The binder covers a surface of the target where helices, strands and loops meet, with nonpolar side chains lying among charged ones. The target is a Paracoccus protein of the family of sensors of blue light using FAD, possibly just one domain of it, and the binder is a 63-residue minibinder.

Target: MNAHSFVLYRSETSLTPKSDVTRAMIGCARRSNLEQSLTGFLHHDDGIFFHWLEGDGDNLSLTMERIGRDPRHRNLVTLASGPLPQRRFPDCPMGYSTQSDYSLLRWMADHAVTVREQSAYAMALLSFLEERAGTPGHCQTGSQPSRSIWRAKASM

Starting binder: MRAKVSIEISARESDGSTIYSLRATVEVDGEESFMQAEVRDESSLKLEEMVEAVARFIRRVLQ

Co-folded model of the target and the binder:
């Protein structure tokens, strides 16, 4: 059953990584994603957001409309979207990493991609985000709250 | 071995700073590899970092 959808987008931001404003944004996004049963991962690299969101198609569409109106970033471009048979970030309501954790520029230089141009970039970005999510601590909002509360909500 | 390298770097202004966009491709014997990236230049060293990353990419594909 492919009841889920995904969106991968990039946008531009003047927010500073690890600032109070950025932490508040991440916290709000995590709470909203939990309420809407959305999961995903945001990488914040050199003033650019790269974000994968996934979940129920209607909830995802409403969330993307809100994201598109958010003045904390601009020049949002959807890089890929579509049906999703299985979540890629099932335990991660709002993952977050920055270039200080791992630079996307460095990652792209180290990983050759031989697929078609547009799908190849989106697939490379997904692989990068999945690697960030596999690194301990990135699927939380920067503080270390109890994982049991997080896990109970994410499972259903 | 015959290789063809293409590098495109473009620049545009965003929020008072420059965003560089990169796409580089290397074709070896008909097989194409690429890297793509974007960086915001707030310290004027990002273009040099980007060129260094391209050089690493090219060398890795050609080895």
């Amino acid at each position: 059953m492919n009841a889920h959808s995904f969106v991968l987008y990039r946008s531009e931001t003047s927010l500073t990584p690890k600032s109070d404003v950025t932490r508040a944004m991440i916290g709000c996004a995590r709470r909203s994603n939990l309420e809407q049963s959305l999961t995903g991962f945001l990488h914040h690299d050199d003033g650019i957001f790269f974000h994968w969101l996934e979940g129920d198609g209607d909830n995802l569409s409403l969330t993307m409309e809100r994201i598109g109106r958010d003045p904390r970033h601009r020049n949002l471009v959807t890089l890929a979207s579509g049906p999703l048979p299985q979540r890629r970030f099932p335990d991660c309501p709002m993952g977050y990493s920055t270039q200080s954790d791992y630079s996307l520029l460095r990652w792209m230089a180290d990983h050759a991609v031989t697929v078609r141009e547009q799908s190849a970039y989106a697939m490379a970005l997904l692989s990068f985000l999945e690697e960030r999510a596999g690194t301990p601590g990135h699927c939380q909002t920067g503080s270390q709250p109890s994982r049991s509360i997080w896990r109970a909500k994410a499972s259903m | 071995m015959r290789a063809k390298v293409s590098i495109e770097i473009s620049a545009r202004e965003s929020d008072g700073s420059t965003i560089y966009s990169l796409r580089a491709t290397v074709e070896v014997d008909g097989e194409e590899s690429f890297m793509q990236a974007e960086v915001r230049d707030e310290s004027s060293l990002k273009l040099e970092e980007m060129v260094e990353a391209v050089a690493r990419f090219i060398r890795r594909v050609l080895q």

All structures and effects here are computed, with outcomes judged from interface scores, and none comes from an experiment.

At the start, the binder's third strand runs along the target and makes backbone hydrogen bonds with it, while the binder's helix faces target Leu105 and Asp110. Each step edits the binder and compares it with the reference, the best design so far.

Step 1. On the third strand, binder Gln36 rests against target Tyr121, and binder Glu38 forms a salt bridge with target Arg10. What does Q36Y+E38R do?

Result: The pair scores below the reference. Tyr36 still meets Tyr121, and Arg38 pairs with target Glu12 but sits beside the like charge of Arg10. Binder Phe34 also loses touch with target Ala120 and Tyr121. Repulsion may contribute, though the two edits cannot be separated.

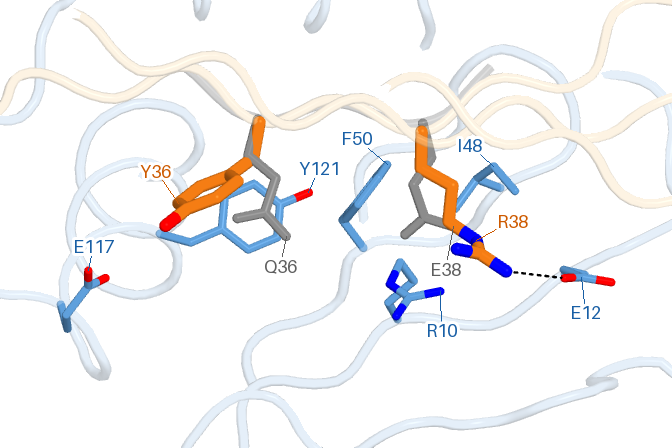
Q36Y+E38R near target Arg10, Glu12 and Tyr121, with old side chains in gray, new ones in orange and target residues in blue. Only one of the repeated predictions is pictured each time, with dashes for its possible hydrogen bonds; the description keeps to bonds found in a majority of the models.

Step 2. Met50, in the binder's helix, only grazes target Leu105. How does M50L fare?

Result: It scores level with the reference and is not kept. Leucine grazes Leu105 too, and binder Arg40 gains a hydrogen bond to the backbone of target Gly47. Either nonpolar side chain seems adequate for so light a contact.

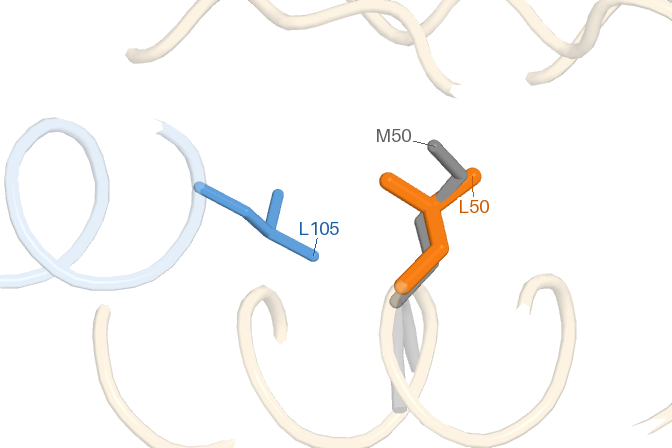
M50L beside target Leu105.

Step 3. Ala53, a turn further along the helix, lies against target Leu105. What follows from A53I?

Result: The edit is predicted to destabilize the complex greatly, and the binder can no longer be placed reliably. Alanine's methyl group probably fills the available space, leaving too little for branched isoleucine.

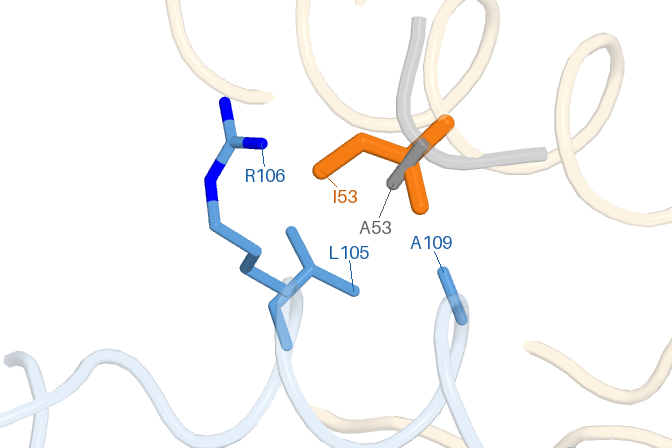
A53I with target Leu105, Arg106 and Ala109.

Step 4. Binder Arg40, on the third strand, shares a backbone hydrogen bond with target Asp46 and contacts Gly47. How does R40H compare?

Result: It is inferior by the score. Histidine touches both residues, but the backbone bond is gone. A short, mostly neutral ring may suit this acidic neighborhood less than a long, positive side chain.

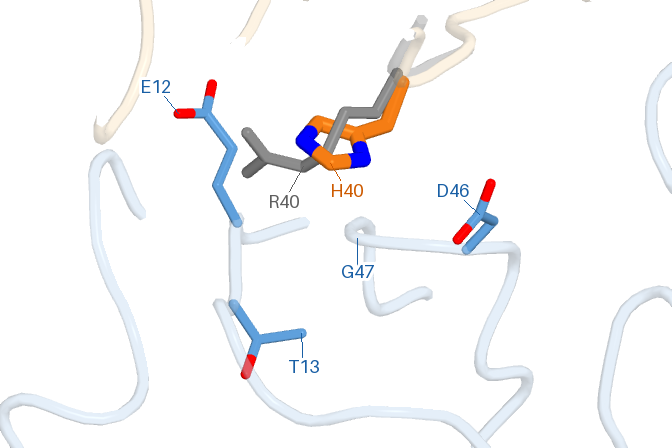
R40H near target Asp46 and Gly47.

Step 5. Glu42 sits in a binder loop and has no lasting contact with the target. What comes of E42S?

Result: The design scores above the reference and replaces it. Ser42 has no lasting contact either, so the interface offers no direct explanation.

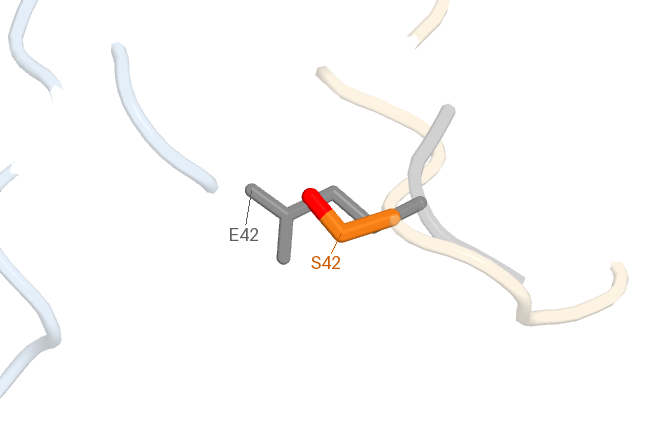
E42S, with no target residue close enough to be drawn.

Step 6. In the new reference, binder Glu38 pairs with target Arg10, lies near the like charge of Glu12 and leans on Ile48. What happens with E38Q?

Result: It scores far below the reference, with no dependable binding arrangement. Glutamine keeps glutamate's size but lacks its charge, which suggests that the salt bridge outweighs any repulsion from Glu12.

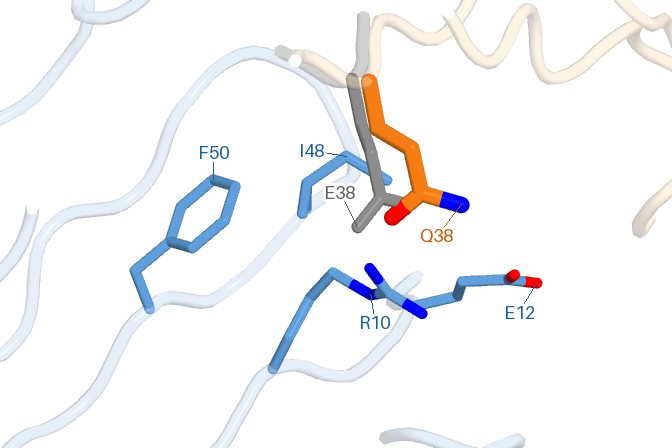
E38Q among target Arg10, Glu12, Ile48 and Phe50.

Step 7. Binder Glu32, early in the third strand, lies against target Val115 and bonds to it backbone to backbone. What is the effect of E32K?

Result: The score is essentially unchanged, and Glu32 stays. Lysine keeps the hydrogen bond but loses the packing, and binder Arg40 loses its backbone bond to target Asp46. Charge reversal is probably tolerated because the link to Val115 runs through the main chain.

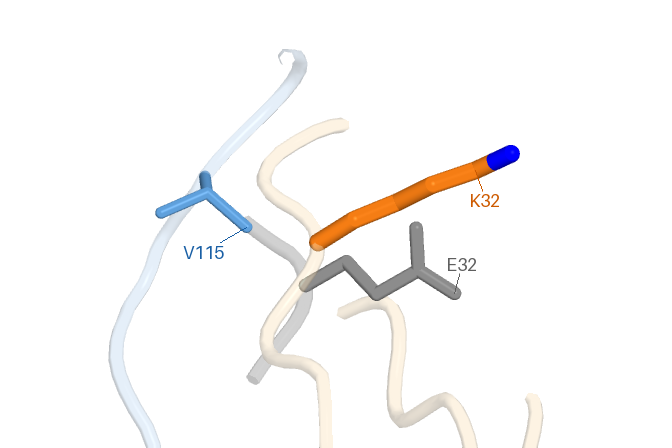
E32K beside target Val115.

Step 8. Next along the strand, binder Ser33 brushes target Val113 and Thr114. How does S33N turn out?

Result: It is superior by the score and is carried forward with E42S. Asparagine brushes the same residues. Its amide offers more ways to hydrogen bond, but no new contact accounts for the gain.

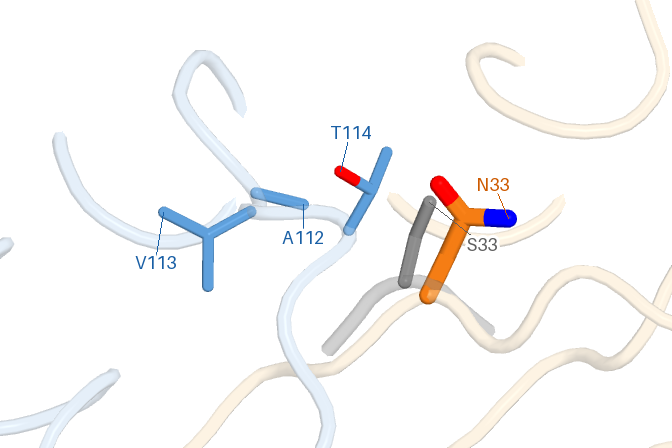
S33N near target Ala112, Val113 and Thr114.

Step 9. Binder Gln36 meets target Tyr121, and binder Ala53 meets target Leu105. What does Q36N+A53R do?

Result: The pair is far inferior by the score. Asn36 still touches Tyr121, while Arg53 spreads over target Leu105, Arg106 and Ala109, bringing two positive charges together. Binder Ala37, Glu49 and Met50 gain contact with Leu105, but binder Glu38 leaves target Ile48 and binder Arg56 loses its salt bridge with target Asp110. Crowding at position 53 would fit the isoleucine result, although Q36N may share the blame.

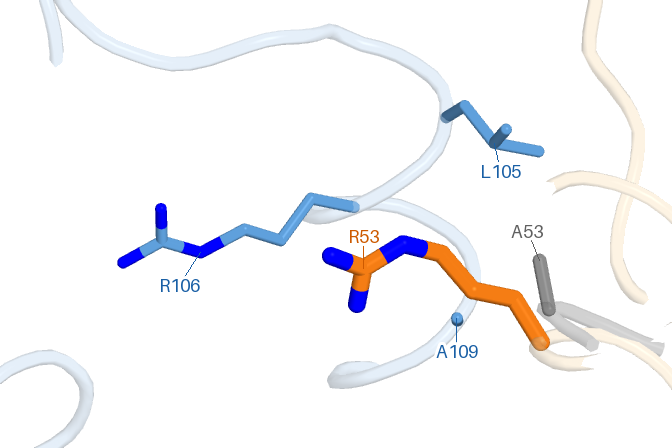
A53R with target Leu105, Arg106 and Ala109.

Step 10. Lys46, in the binder's helix, forms a salt bridge with target Asp46. How does K46R compare?

Result: It scores about even with the reference, so lysine remains. Arginine's broad charged group reaches both Asp45 and Asp46 of the target. The added pairing brings no evident benefit, perhaps because water competes for these charges.

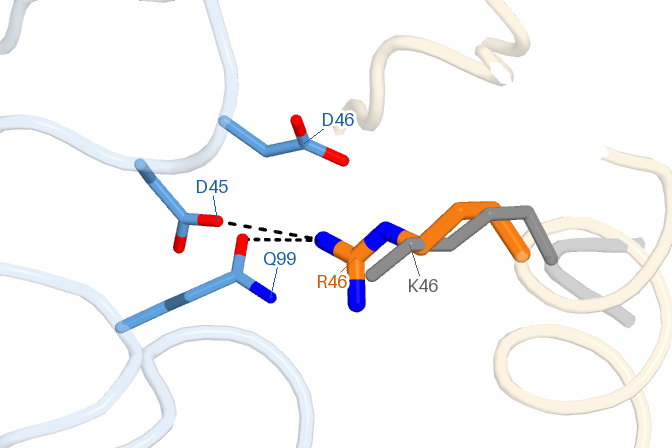
K46R near target Asp45, Asp46 and Gln99.

Step 11. Binder Glu38 now contacts target Ile48 and Phe50 as well as pairing with Arg10 near Glu12. What follows from E38S?

Result: A large destabilization is predicted, and the binder's position becomes uncertain. Serine is neutral and probably too short to cover the nonpolar pair. Since glutamine also fares very poorly, the missing charge is the likely common cause.

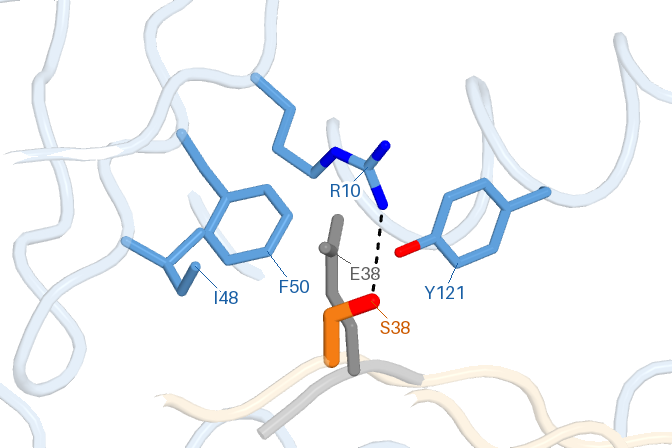
E38S with target Arg10, Ile48 and Phe50.

Step 12. Binder Arg40 lies along target Asp46 and Gly47, with a hydrogen bond to the Gly47 backbone. What comes of R40K?

Result: There is no clear change in score, and Arg40 stays. Lysine shifts onto target Gly47 and Ile48, without the hydrogen bond. Set beside histidine, this suggests that length and positive charge matter more than any particular bond.

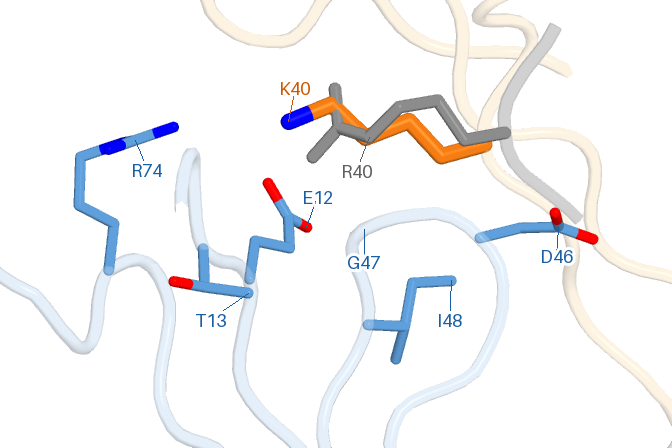
R40K near target Asp46, Gly47 and Ile48.

Step 13. Asp15, in a binder loop, forms a salt bridge with target Arg74, and binder Glu31, on the third strand, touches target Thr114. How does D15F+E31H fare?

Result: The pair is predicted to stabilize the complex and joins E42S and S33N in the reference. Phe15 lies across target Glu12, Thr13, Ser14 and Arg74, while His31 has no persistent contact. Binder Asn33 gains a hydrogen bond to Thr114, and binder Phe34 and Ala37 reach target Met108 and Leu105, respectively. The ring's broad coverage may more than repay the lost salt bridge, but neither edit is tested alone.

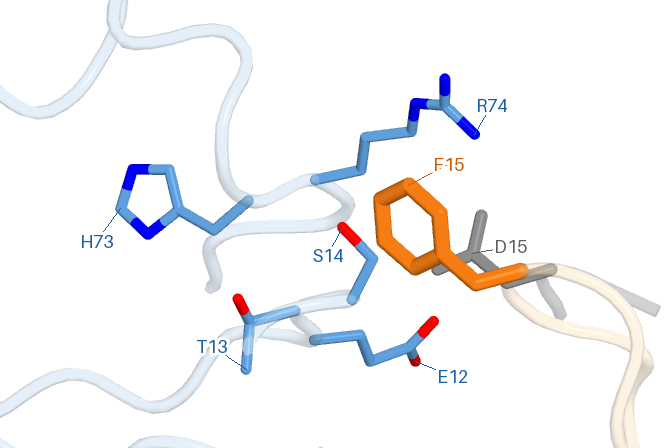
D15F with target Glu12, Thr13, Ser14 and Arg74.

Step 14. Arg60, late in the binder's helix, rests on target Asp110 and hydrogen bonds to its backbone. What is the effect of R60K?

Result: The two designs score alike, and the edit is not kept. Lysine holds the contact without the hydrogen bond, and binder Asn33 gains contact with target Val113. That bond appears dispensable.

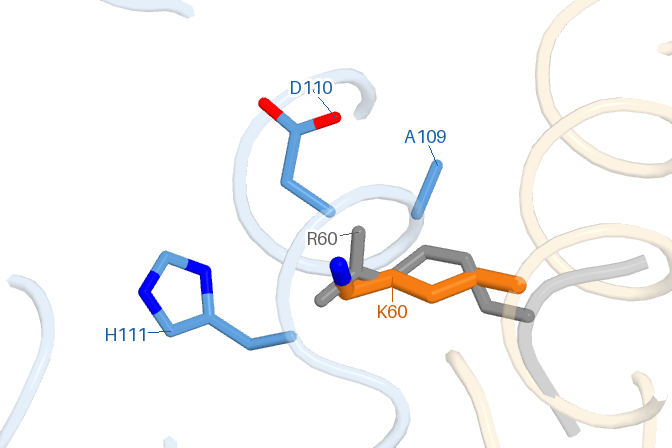
R60K near target Ala109, Asp110 and His111.

Step 15. In the current reference, binder Lys46 has no regular partner on the target. What does K46R do in this setting?

Result: This time it scores below the reference. Arginine only skims target Asp45. Binder Arg56 settles against target Ala109 and Asp110, but the Asn33, Phe34 and Ala37 contacts gained in step 13 disappear. Their loss may explain why a previously neutral edit now carries a cost.

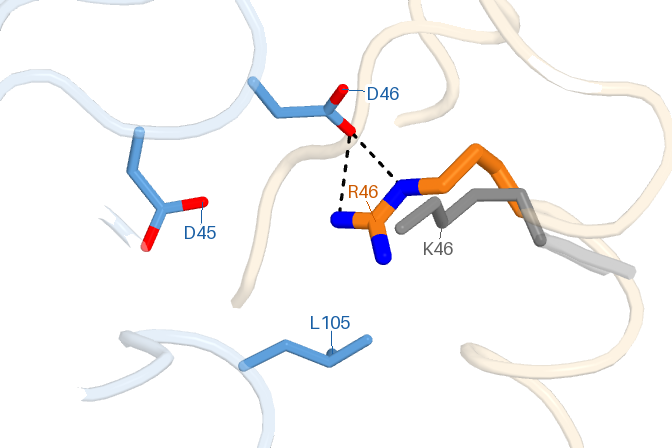
K46R near target Asp45, Asp46 and Leu105.

Step 16. On the binder's second strand, Arg23 lightly touches target Val115, and Glu27 makes no consistent contact. How does R23K+E27D turn out?

Result: The pair is inferior by the score. Neither new residue engages the target. Binder Lys46 pairs with target Asp46, and binder Arg60 reaches target Ala109 and Ala112, but the third strand loses its Glu32 packing, its Asn33 hydrogen bond and Phe34's contact with target Met108. The cost seems indirect and cannot be assigned to either edit.

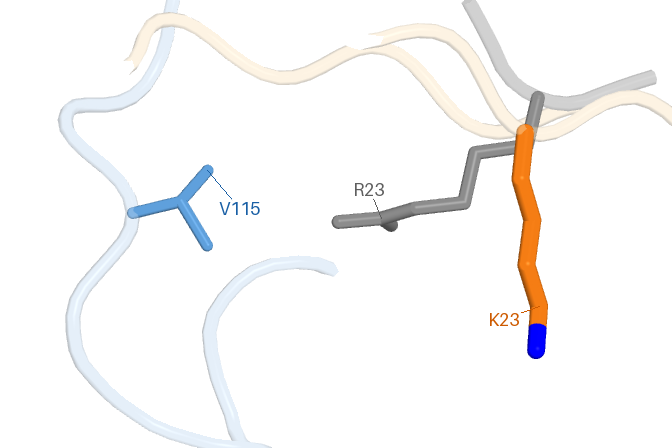
R23K beside target Val115.

Step 17. Binder Leu22, also on the second strand, makes a faint contact with target Leu105. What happens with L22K?

Result: It scores far below the reference, and no trustworthy complex emerges. So small a contact hardly explains this. Leucine may support the binder's own core, where a charge would be costly.

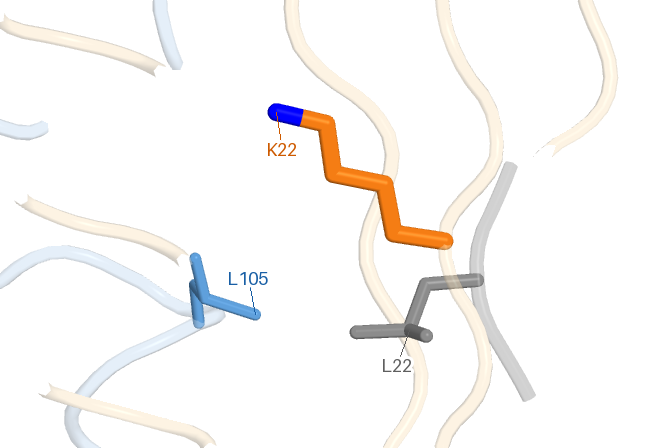
L22K near target Leu105.

Step 18. Binder Lys46 lacks a regular partner, and binder Arg60 touches and hydrogen bonds to target Asp110. What does K46R+R60K do?

Result: The combination is predicted to destabilize the complex. Arg46 bridges target Asp45 and Asp46, and both Lys60 and binder Arg56 lie against Asp110. However, binder Phe34 leaves target Met108, and binder Ala37 and Met50 leave target Leu105. The single edits on this reference point to K46R as the likelier cause.

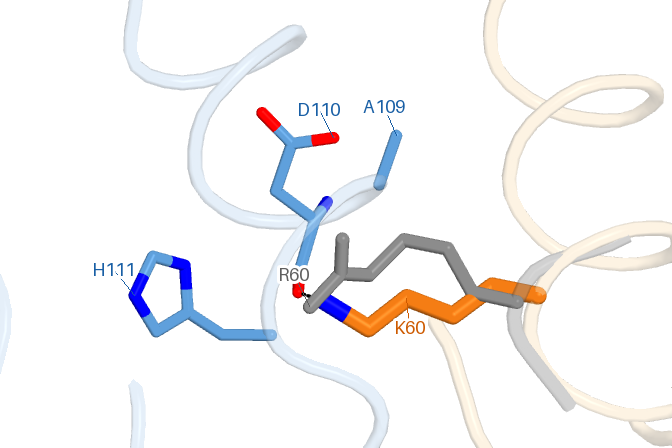
R60K with target Ala109, Asp110 and His111.

The best design overall is the reference from step 13, carrying D15F+E31H+S33N+E42S. It scores far above the start, and its interface is predicted with confidence.

Final binder: MRAKVSIEISARESFGSTIYSLRATVEVDGHENFMQAEVRDSSSLKLEEMVEAVARFIRRVLQ

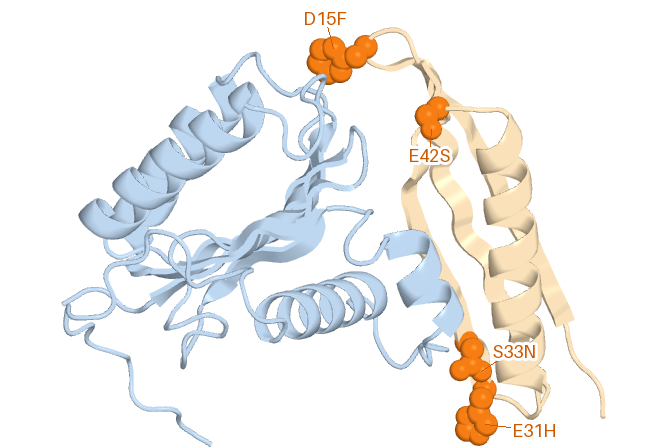
The whole final complex, with the target in pale blue, the binder in pale orange and side chains that differ from the start as orange spheres.

For this target, the predictions favor a binder strand that makes backbone hydrogen bonds with target Val113 and Val115 and sets nonpolar side chains against the neighboring helices. Binder Phe34 covers target Met108, Val113, Val115, Ala120 and Tyr121, binder Met35 meets target Met108 and Ala109, and binder Ala37 and Val39 meet target Leu105. These roles are read from the model, as the four residues are never edited.

The clearest preferences on the binder are glutamate at 38 opposite target Arg10, a small side chain at 53 opposite target Leu105, and leucine over lysine at 22. Long, positive side chains suit positions 40 and 60. The predictions also favor asparagine at 33, serine at 42, and phenylalanine at 15 together with histidine at 31.

They weigh against neutralizing position 38, enlarging position 53 or putting arginine at 46. Extra salt bridges bring no predicted gain when the binder also loses its nonpolar contacts with target Leu105 and Met108.